# Shaping a minibinder for a Porphyromonas START-like protein

The target is a START-like domain-containing protein from Porphyromonas, possibly a single domain of it. Its site combines a helical surface, bearing both hydrophobic and charged side chains, with strands that offer aspartates, serines and tryptophans.

Target sequence: MKKEKYHLEYVFDRVSQDSLWRKLSTEDGLVEWFADGVMIEGDRIHFCWSDEDCSSATISEVRSGEAIRFDWEDDPGTYMEFCIHTTELTGSRSLEITDFAESVERMIAIGLWDKQIDRLKHSLGVQH

Starting 79-residue minibinder: SIEEEIDEVTDWPIKNTGHLGGKKLSPELRDLLTEFFEILNEYQAAKRAEGPDSPETQRLARELREVIRQINEAPAREQ

Predicted starting complex, target first:
Amino acid sequence: MKKEKYHLEYVFDRVSQDSLWRKLSTEDGLVEWFADGVMIEGDRIHFCWSDEDCSSATISEVRSGEAIRFDWEDDPGTYMEFCIHTTELTGSRSLEITDFAESVERMIAIGLWDKQIDRLKHSLGVQH
Amino acid sequence: SIEEEIDEVTDWPIKNTGHLGGKKLSPELRDLLTEFFEILNEYQAAKRAEGPDSPETQRLARELREVIRQINEAPAREQ
Repeated sequence: MKKEKYHLEYVFDRVSQDSLWRKLSTEDGLVEWFADGVMIEGDRIHFCWSDEDCSSATISEVRSGEAIRFDWEDDPGTYMEFCIHTTELTGSRSLEITDFAESVERMIAIGLWDKQIDRLKHSLGVQH
Repeated sequence: SIEEEIDEVTDWPIKNTGHLGGKKLSPELRDLLTEFFEILNEYQAAKRAEGPDSPETQRLARELREVIRQINEAPAREQ
């Protein structure tokens, strides 16, 4: 079975670019919604969800305030990427997520992202 | 409540897989979680359209509880 790339997009109304970027790119930000433990060492980042469930990635691309990409060390060829888009006229923002999943697990992956994004929005004090 | 039960089920995969690429779900648990999210989508749509107390929303809540029970009884995920 082969993992396939997919994209999700979520709208964040009334959120500054700096606030959203901090949640996506820093230890203190990511630990509020994405993982229970986050540690950055140079170009590597470590996520833990329990004592027995940790994953490491290489931070392979950063465009400050715009995009960050994490290449999974335990699953080469796959990555997670966050991109912030801004509609210039309204100042509305969206988060594009790039991820990988086997087709048979895609619905599970999307359901989990929906839950995690709800946590992210809650941590930012925004409503859906 | 059903909302608390939903939260508990969704927390488990997040806390135990981190991301789906890092660990493998057993075939049984994968099938159950797929069913869970299918029914959850229908439940949320019914709740938005008809409210939490409608017969359709309540039917879907019962279906969710049954699949949640099966998830809780499934073996631990494979290593």

All structures and outcomes here are computed predictions, untested by experiment.

The binder meets the site with its first two helices and the loop between them. Each variant edits the parent, the best binder so far, and is compared with it. Only a favored variant passes its edits on.

## The two helices and their connecting loop

Problem: Binder Asn16 makes a backbone hydrogen bond to target Asp53, while binder Thr34 grazes target Val104, Met107 and Ile108. What do N16T and T34M do?

Solution: The calculation disfavors the pair. The methionine settles against target Met107 and Ile108, but position 16 loses its bond, and binder Asp11 its salt bridge to target Lys115. These polar losses may outweigh the added packing.

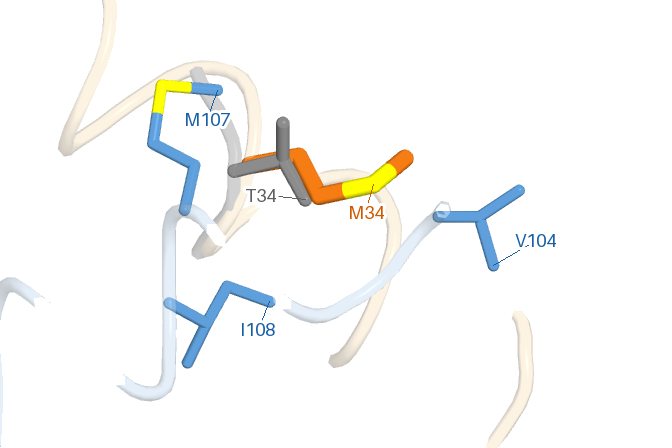
T34M beside target Val104, Met107 and Ile108, with the old side chain gray, the new one orange and target residues blue. Only one of the repeated predictions is pictured each time, with dashes for its possible hydrogen bonds; only those that persist from model to model count as bonds in the text.

Problem: Binder Phe37 lies against target Met107, Ile108, Gly111 and Leu112. How does F37I fare?

Solution: The predicted effect is strongly negative, and the binder cannot be placed reliably. A broad ring may cover the surface around the target's glycine in a way that a shorter, branched side chain cannot.

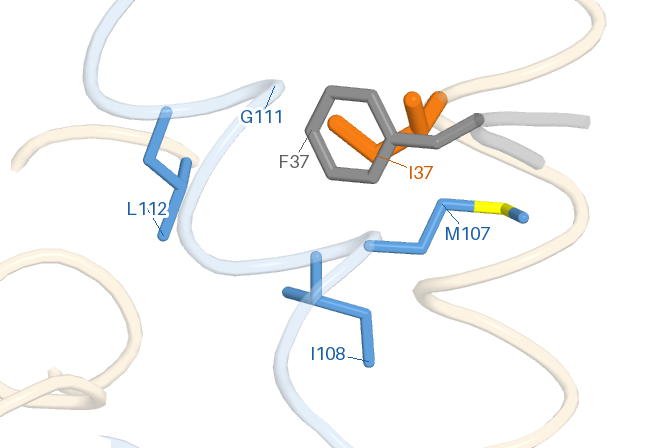
F37I with target Met107, Ile108, Gly111 and Leu112.

Problem: Binder Ile14 touches target Leu112 and Gln116, the binder's Gly18 backbone bonds to target Asp53, and binder Leu20 touches target Ile108 and Ala109. What follows from I14V, G18I and L20N?

Solution: The predicted effect is neutral, so the parent stays. Valine keeps the same partners, isoleucine reaches target Leu112, and asparagine hydrogen-bonds to target Ser55. Losses elsewhere, including binder His19 against target Trp72, may offset the gains.

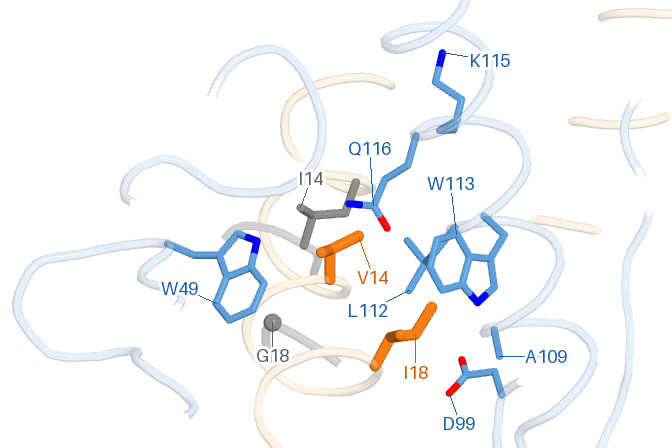
I14V and G18I near target Trp49, Leu112 and Gln116.

Problem: Binder Asn16 bonds to target Asp53, binder His19 contacts target Ser55 and Trp72, and binder Leu33 rests on target Ile108. How do N16Y, H19R and L33F compare?

Solution: This variant is favored by the calculation and becomes the parent. Arginine lies against target Trp49 and Trp72 and forms a salt bridge with target Asp74, despite the like charge of target Lys3 nearby. Phenylalanine keeps the leucine's partner, and tyrosine only brushes target Asp53. The arginine is a plausible contributor, though its effect is not isolated.

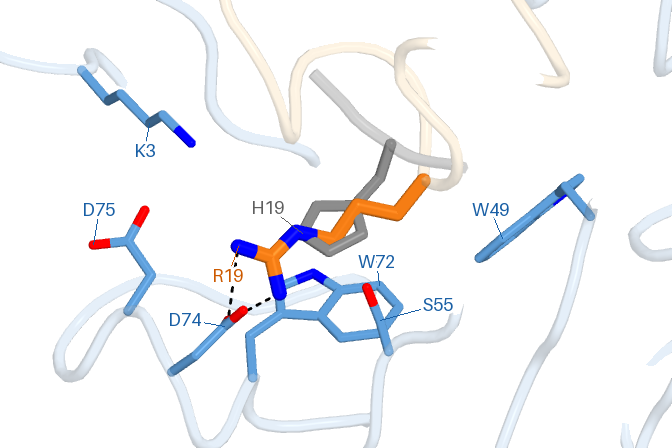
H19R among target Lys3, Trp49, Trp72 and Asp74.

## The first helix and the loop

Problem: Binder Thr10 hydrogen-bonds to target Lys115, binder Leu20 now touches target Leu112 and Trp113, and binder Gly22 has no stable partner. What happens with T10E, L20N and G22S?

Solution: The calculation strongly disfavors them. Glutamate pairs with the lysine, but asparagine gives up the hydrophobic contacts and serine adds none. Binder Arg19 also loses its bridge to target Asp74, so several causes are possible.

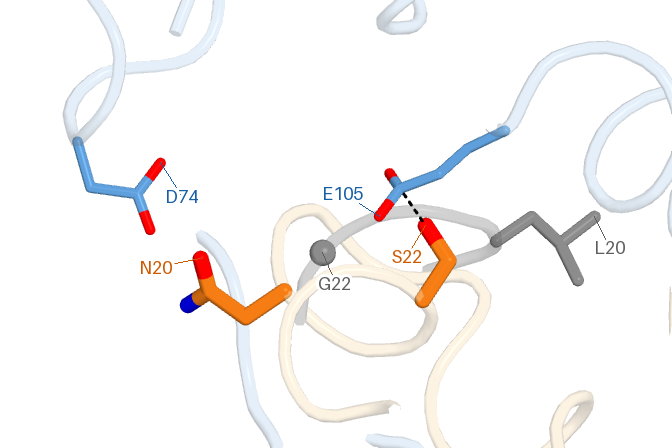
L20N and G22S near target Asp74 and Glu105, with the parent overlaid on the new pose.

Problem: Binder Asp7 and Lys15 form salt bridges with target Lys115 and Asp36, respectively. What is the effect of D7W and K15V?

Solution: It is predicted to be strongly negative. Tryptophan keeps a backbone bond to target Lys115 and leans on it, but both original bridges vanish, the binder shifts, and its Leu20 leaves target Leu112 and Trp113. The charge pairs may help align the helix.

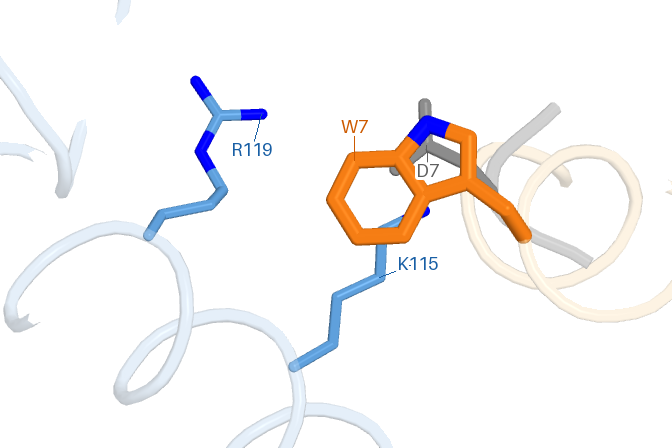
D7W beside target Lys115 and Arg119.

Problem: Binder Lys15 and Lys24 pair with target Asp36 and Glu102, and binder Leu20 sits on target Leu112 and Trp113. Where do K15Y, L20E and K24E lead?

Solution: The variant is disfavored by the calculation. In a shifted pose, tyrosine finds target Glu105 and Ala109, while the new Glu20 hardly engages and the new Glu24 faces target Glu102. Repulsion and lost packing probably both count.

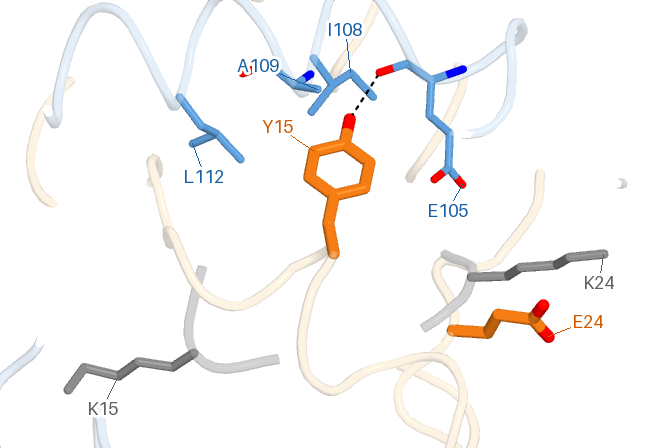
K15Y and K24E with target Glu105, Ile108, Ala109 and Leu112, the parent overlaid on the new pose.

Problem: Binder Ile14 touches target Leu112, Lys115 and Gln116, binder Arg19 engages target Trp49, Trp72 and Asp74, and binder Leu25 skims target Glu105 and Ile108. What about I14L, R19I and L25Q?

Solution: The predicted effect is large and negative, with no dependable binding pose. Losing arginine's reach and charge is one suspect, but there are no reliable contacts to confirm it.

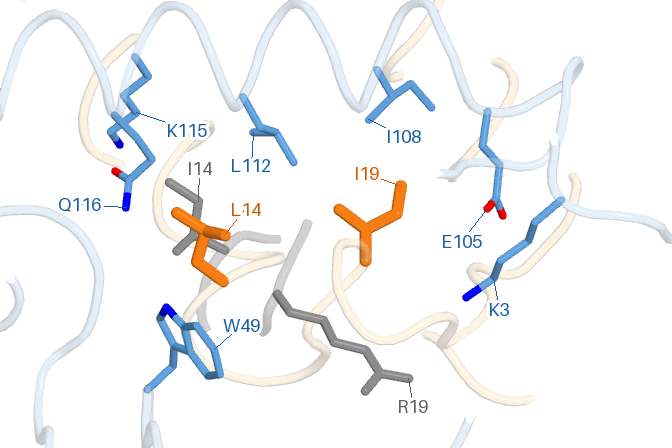
R19I and I14L overlaid on the parent's pose, near target Trp49, Leu112 and Gln116.

Problem: Binder Gly18 bonds through its backbone to target Asp53, and binder Gly22 makes no lasting contact. How do G18K and G22Q fare?

Solution: They are strongly disfavored by the calculation. Lysine reaches target Phe34, Trp49, Trp113 and Asp99, while glutamine stays free. Binder Arg19 loses target Trp72 and Asp74, suggesting that the new contacts cost the loop a better arrangement.

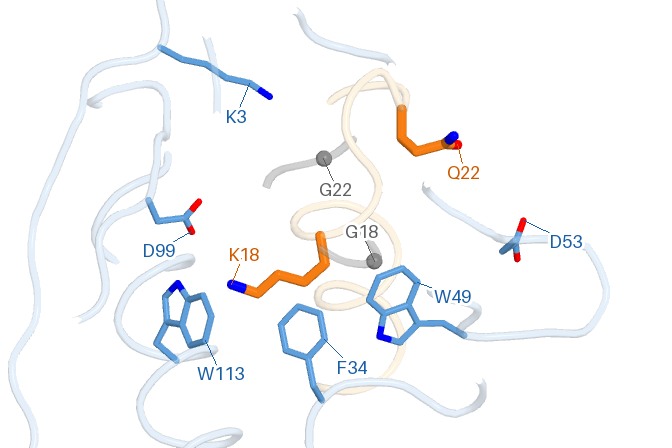
G18K and G22Q with target Phe34, Trp49, Asp99 and Trp113.

Problem: Binder Thr10 both hydrogen-bonds to and rests against target Lys115. What does T10E do alone?

Solution: Its predicted effect is strongly negative. A salt bridge forms, yet that lysine loses its backbone bond with binder Asp7 and its packing with binder Ile14. The compact threonine apparently suits this shared contact better.

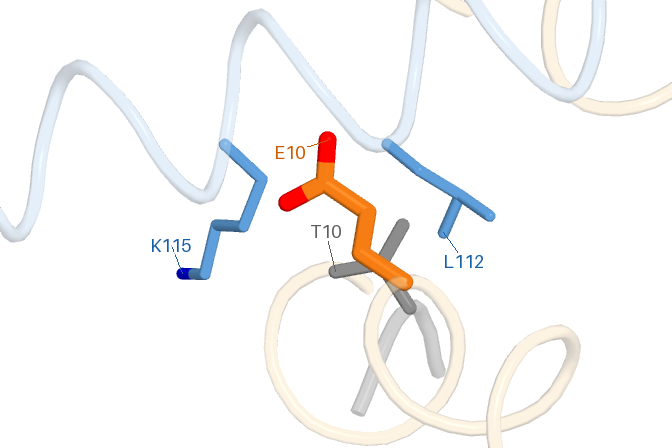
T10E beside target Leu112 and Lys115.

Problem: Binder Lys23 forms a salt bridge with target Asp53. How does K23Y compare?

Solution: The calculation disfavors it. Tyrosine lies on target Ile108 and Leu112, but the original bridge goes, as does that between binder Lys24 and target Glu102. The packing seems not to repay those charge pairs.

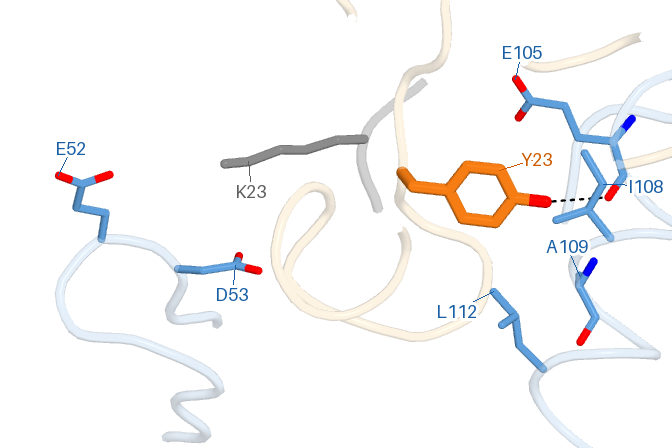
K23Y with target Asp53, Ile108 and Leu112.

## Along the target's helical surface

Problem: Binder Asp11 now pairs with target Arg119, and binder Phe33 touches target Ile108. What comes of D11Y and F33I?

Solution: A large negative effect is predicted. Tyrosine rests on target Arg119 and hydrogen-bonds to target Asp36, and isoleucine keeps the ring's partner. However, binder Asp7, Thr10 and Ile14 each lose an interaction with target Lys115, which may explain the cost.

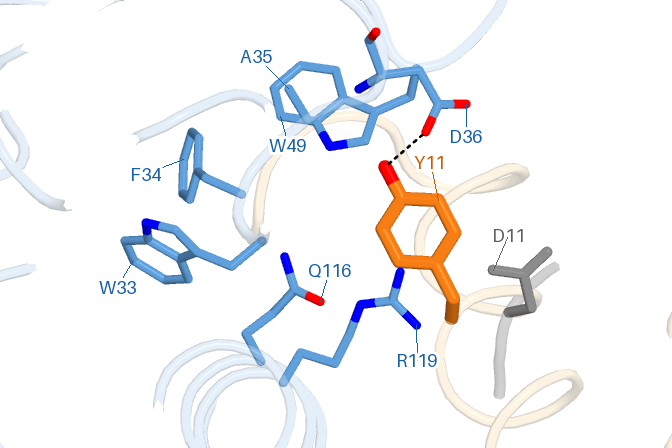
D11Y near target Asp36, Gln116 and Arg119.

Problem: Binder Ile14 and Leu20 share target Leu112 among their partners, while binder Arg30 lies on target Val104 and Glu105. What do I14V, L20A and R30Y do?

Solution: The calculation strongly disfavors the set and yields no trustworthy pose. Trimming two hydrophobic side chains could contribute, although I14V appeared in a neutral variant and the tyrosine's role is unknown.

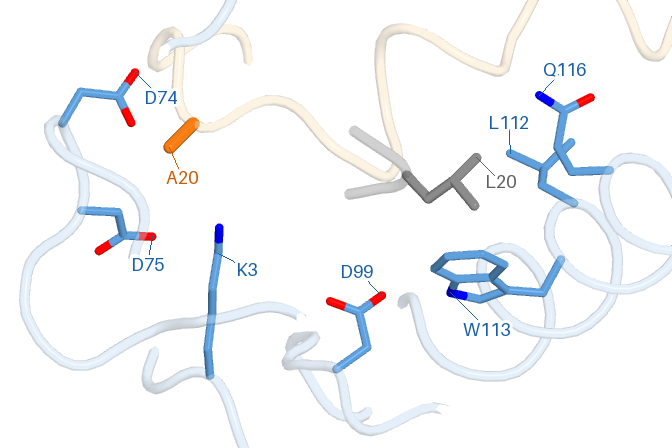
L20A overlaid on the parent's pose, near target Leu112 and Trp113.

Problem: Binder Pro13, in the first helix, touches target Leu112. What is the effect of P13L?

Solution: The predicted effect is positive, and this variant becomes the parent. Leucine keeps the same partner, and binder Asp11 regains its bridge to target Lys115. Unlike proline, leucine can donate a backbone hydrogen bond, so it may steady the helix as well as fit the hydrophobic surface.

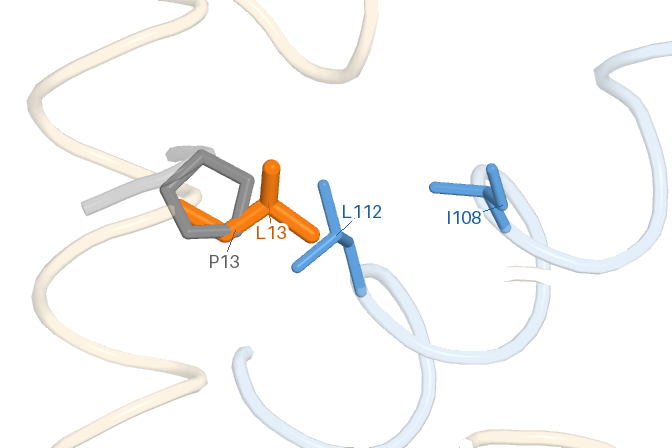
P13L beside target Ile108 and Leu112.

## The loop and its flanking contacts

Problem: Binder Gly18 now just brushes target Trp49, and binder Phe33 rests on target Ile108. How do G18L and F33W fare?

Solution: The pair is strongly disfavored by the calculation. Leucine makes only glancing contacts, and tryptophan finds no new partner. The binder shifts and loses polar links to target Lys115 and Asp36, perhaps to accommodate the bulk.

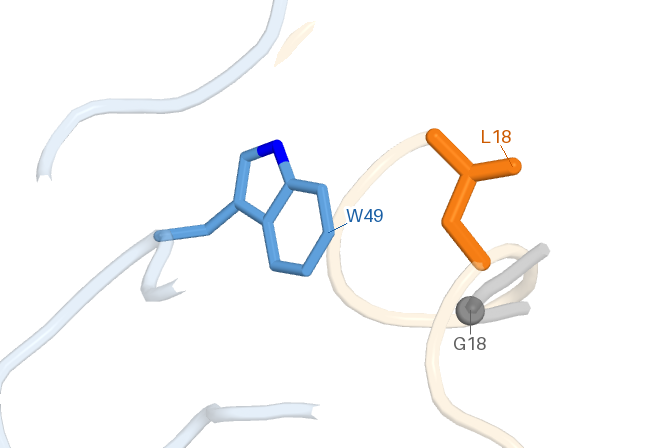
G18L near target Trp49, with the parent overlaid on the new pose.

Problem: Binder Asp7 pairs with target Lys115, and binder Leu25 grazes target Glu105 and Ile108. What follows from D7E and L25S?

Solution: The predicted effect is strongly negative. Glutamate preserves the bridge and serine has no steady partner, while binder Thr10 loses its hydrogen bond and binder Ile14 leaves target Leu112. Either the longer acid or a less supported loop might disturb the helix.

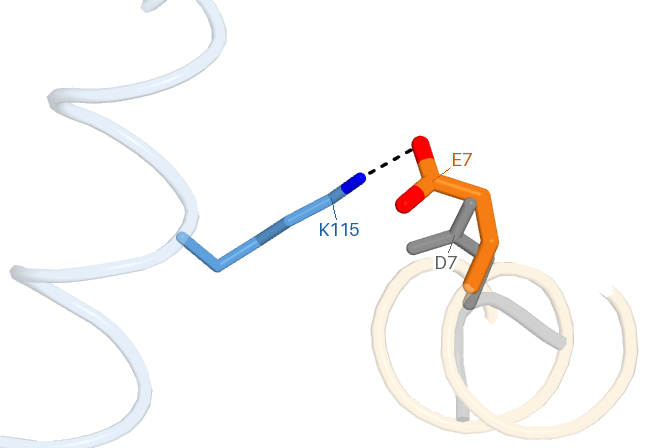
D7E beside target Lys115.

Problem: With binder Gly18 lightly touching target Trp49, what does G18F do alone?

Solution: The calculation strongly disfavors it. The ring settles on target Trp49, but binder Arg19 loses that contact and binder Lys15 loses target Asp36. In this parent, bulk here appears to compete with the neighboring arginine.

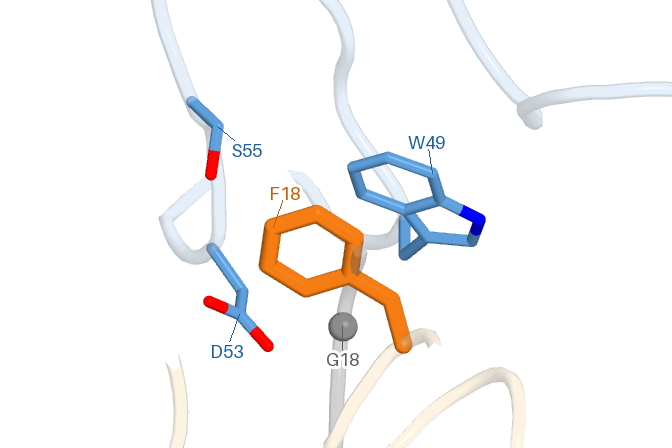
G18F with target Trp49, Asp53 and Ser55.

Problem: Binder Lys15 pairs with target Asp36, binder Leu25 skims target Glu105 and Ile108, and binder Phe37 covers target Ile108, Gly111 and Leu112. What about K15N, L25W and F37Y?

Solution: Their predicted effect is negative. Tryptophan meets target Ile108, tyrosine trades target Leu112 for Met107, and asparagine makes only faint contacts. The missing salt bridge is a possible cause.

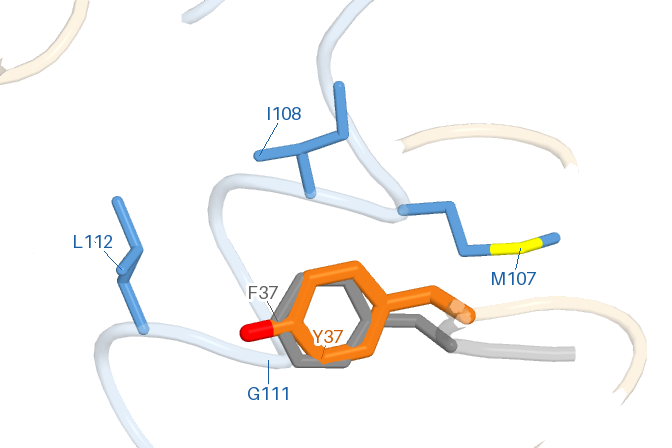
F37Y with target Met107, Ile108, Gly111 and Leu112.

Problem: Neither binder Gly21 in the loop nor Pro75 in its third helix contacts the target steadily. What happens with G21I and P75R?

Solution: The calculation favors this variant, and both edits are kept. Isoleucine nestles among target Glu105, Ile108, Ala109 and Leu112. The binder's Gly22 backbone bonds to target Glu105, and binder Lys24 switches from target Glu102 to Asp53. The arginine finds no partner, making isoleucine the likelier contributor, though neither edit is tried alone.

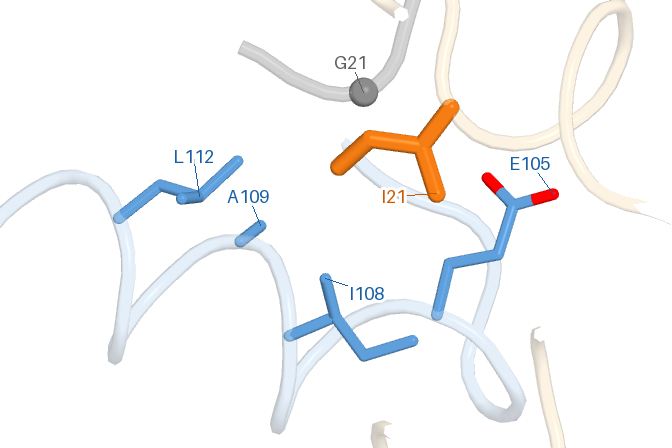
G21I among target Glu105, Ile108, Ala109 and Leu112.

## The whole interface

The best design carries P13L, N16Y, H19R, G21I, L33F and P75R. The calculation strongly favors it over the start and models its interface with confidence.

Final sequence: SIEEEIDEVTDWLIKYTGRLIGKKLSPELRDLFTEFFEILNEYQAAKRAEGPDSPETQRLARELREVIRQINEARAREQ

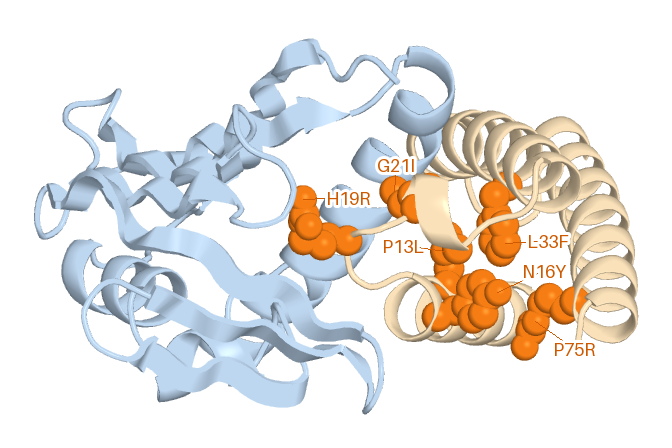
The final complex, with the target pale blue, the binder pale orange and side chains that differ from the start as orange spheres.

The predictions favor hydrophobic cover for the target's helical surface around Ile108 and Leu112, supplied by aliphatic side chains at binder positions 13, 14 and 21 and phenylalanines at 33 and 37. Around this patch, they favor short polar residues (binder Asp7, Thr10 and Asp11) facing target Lys115, and lysines at binder positions 15 and 24 facing target Asp36 and Asp53. A long, positive side chain at binder position 19 spans target Trp49, Trp72 and Asp74.

They argue against isoleucine at binder position 37, glutamate at 10, tyrosine in place of Lys23, and bulk at 18 once arginine occupies 19. In these models, a new contact often fails to pay when it disrupts those around target Lys115 or binder Arg19.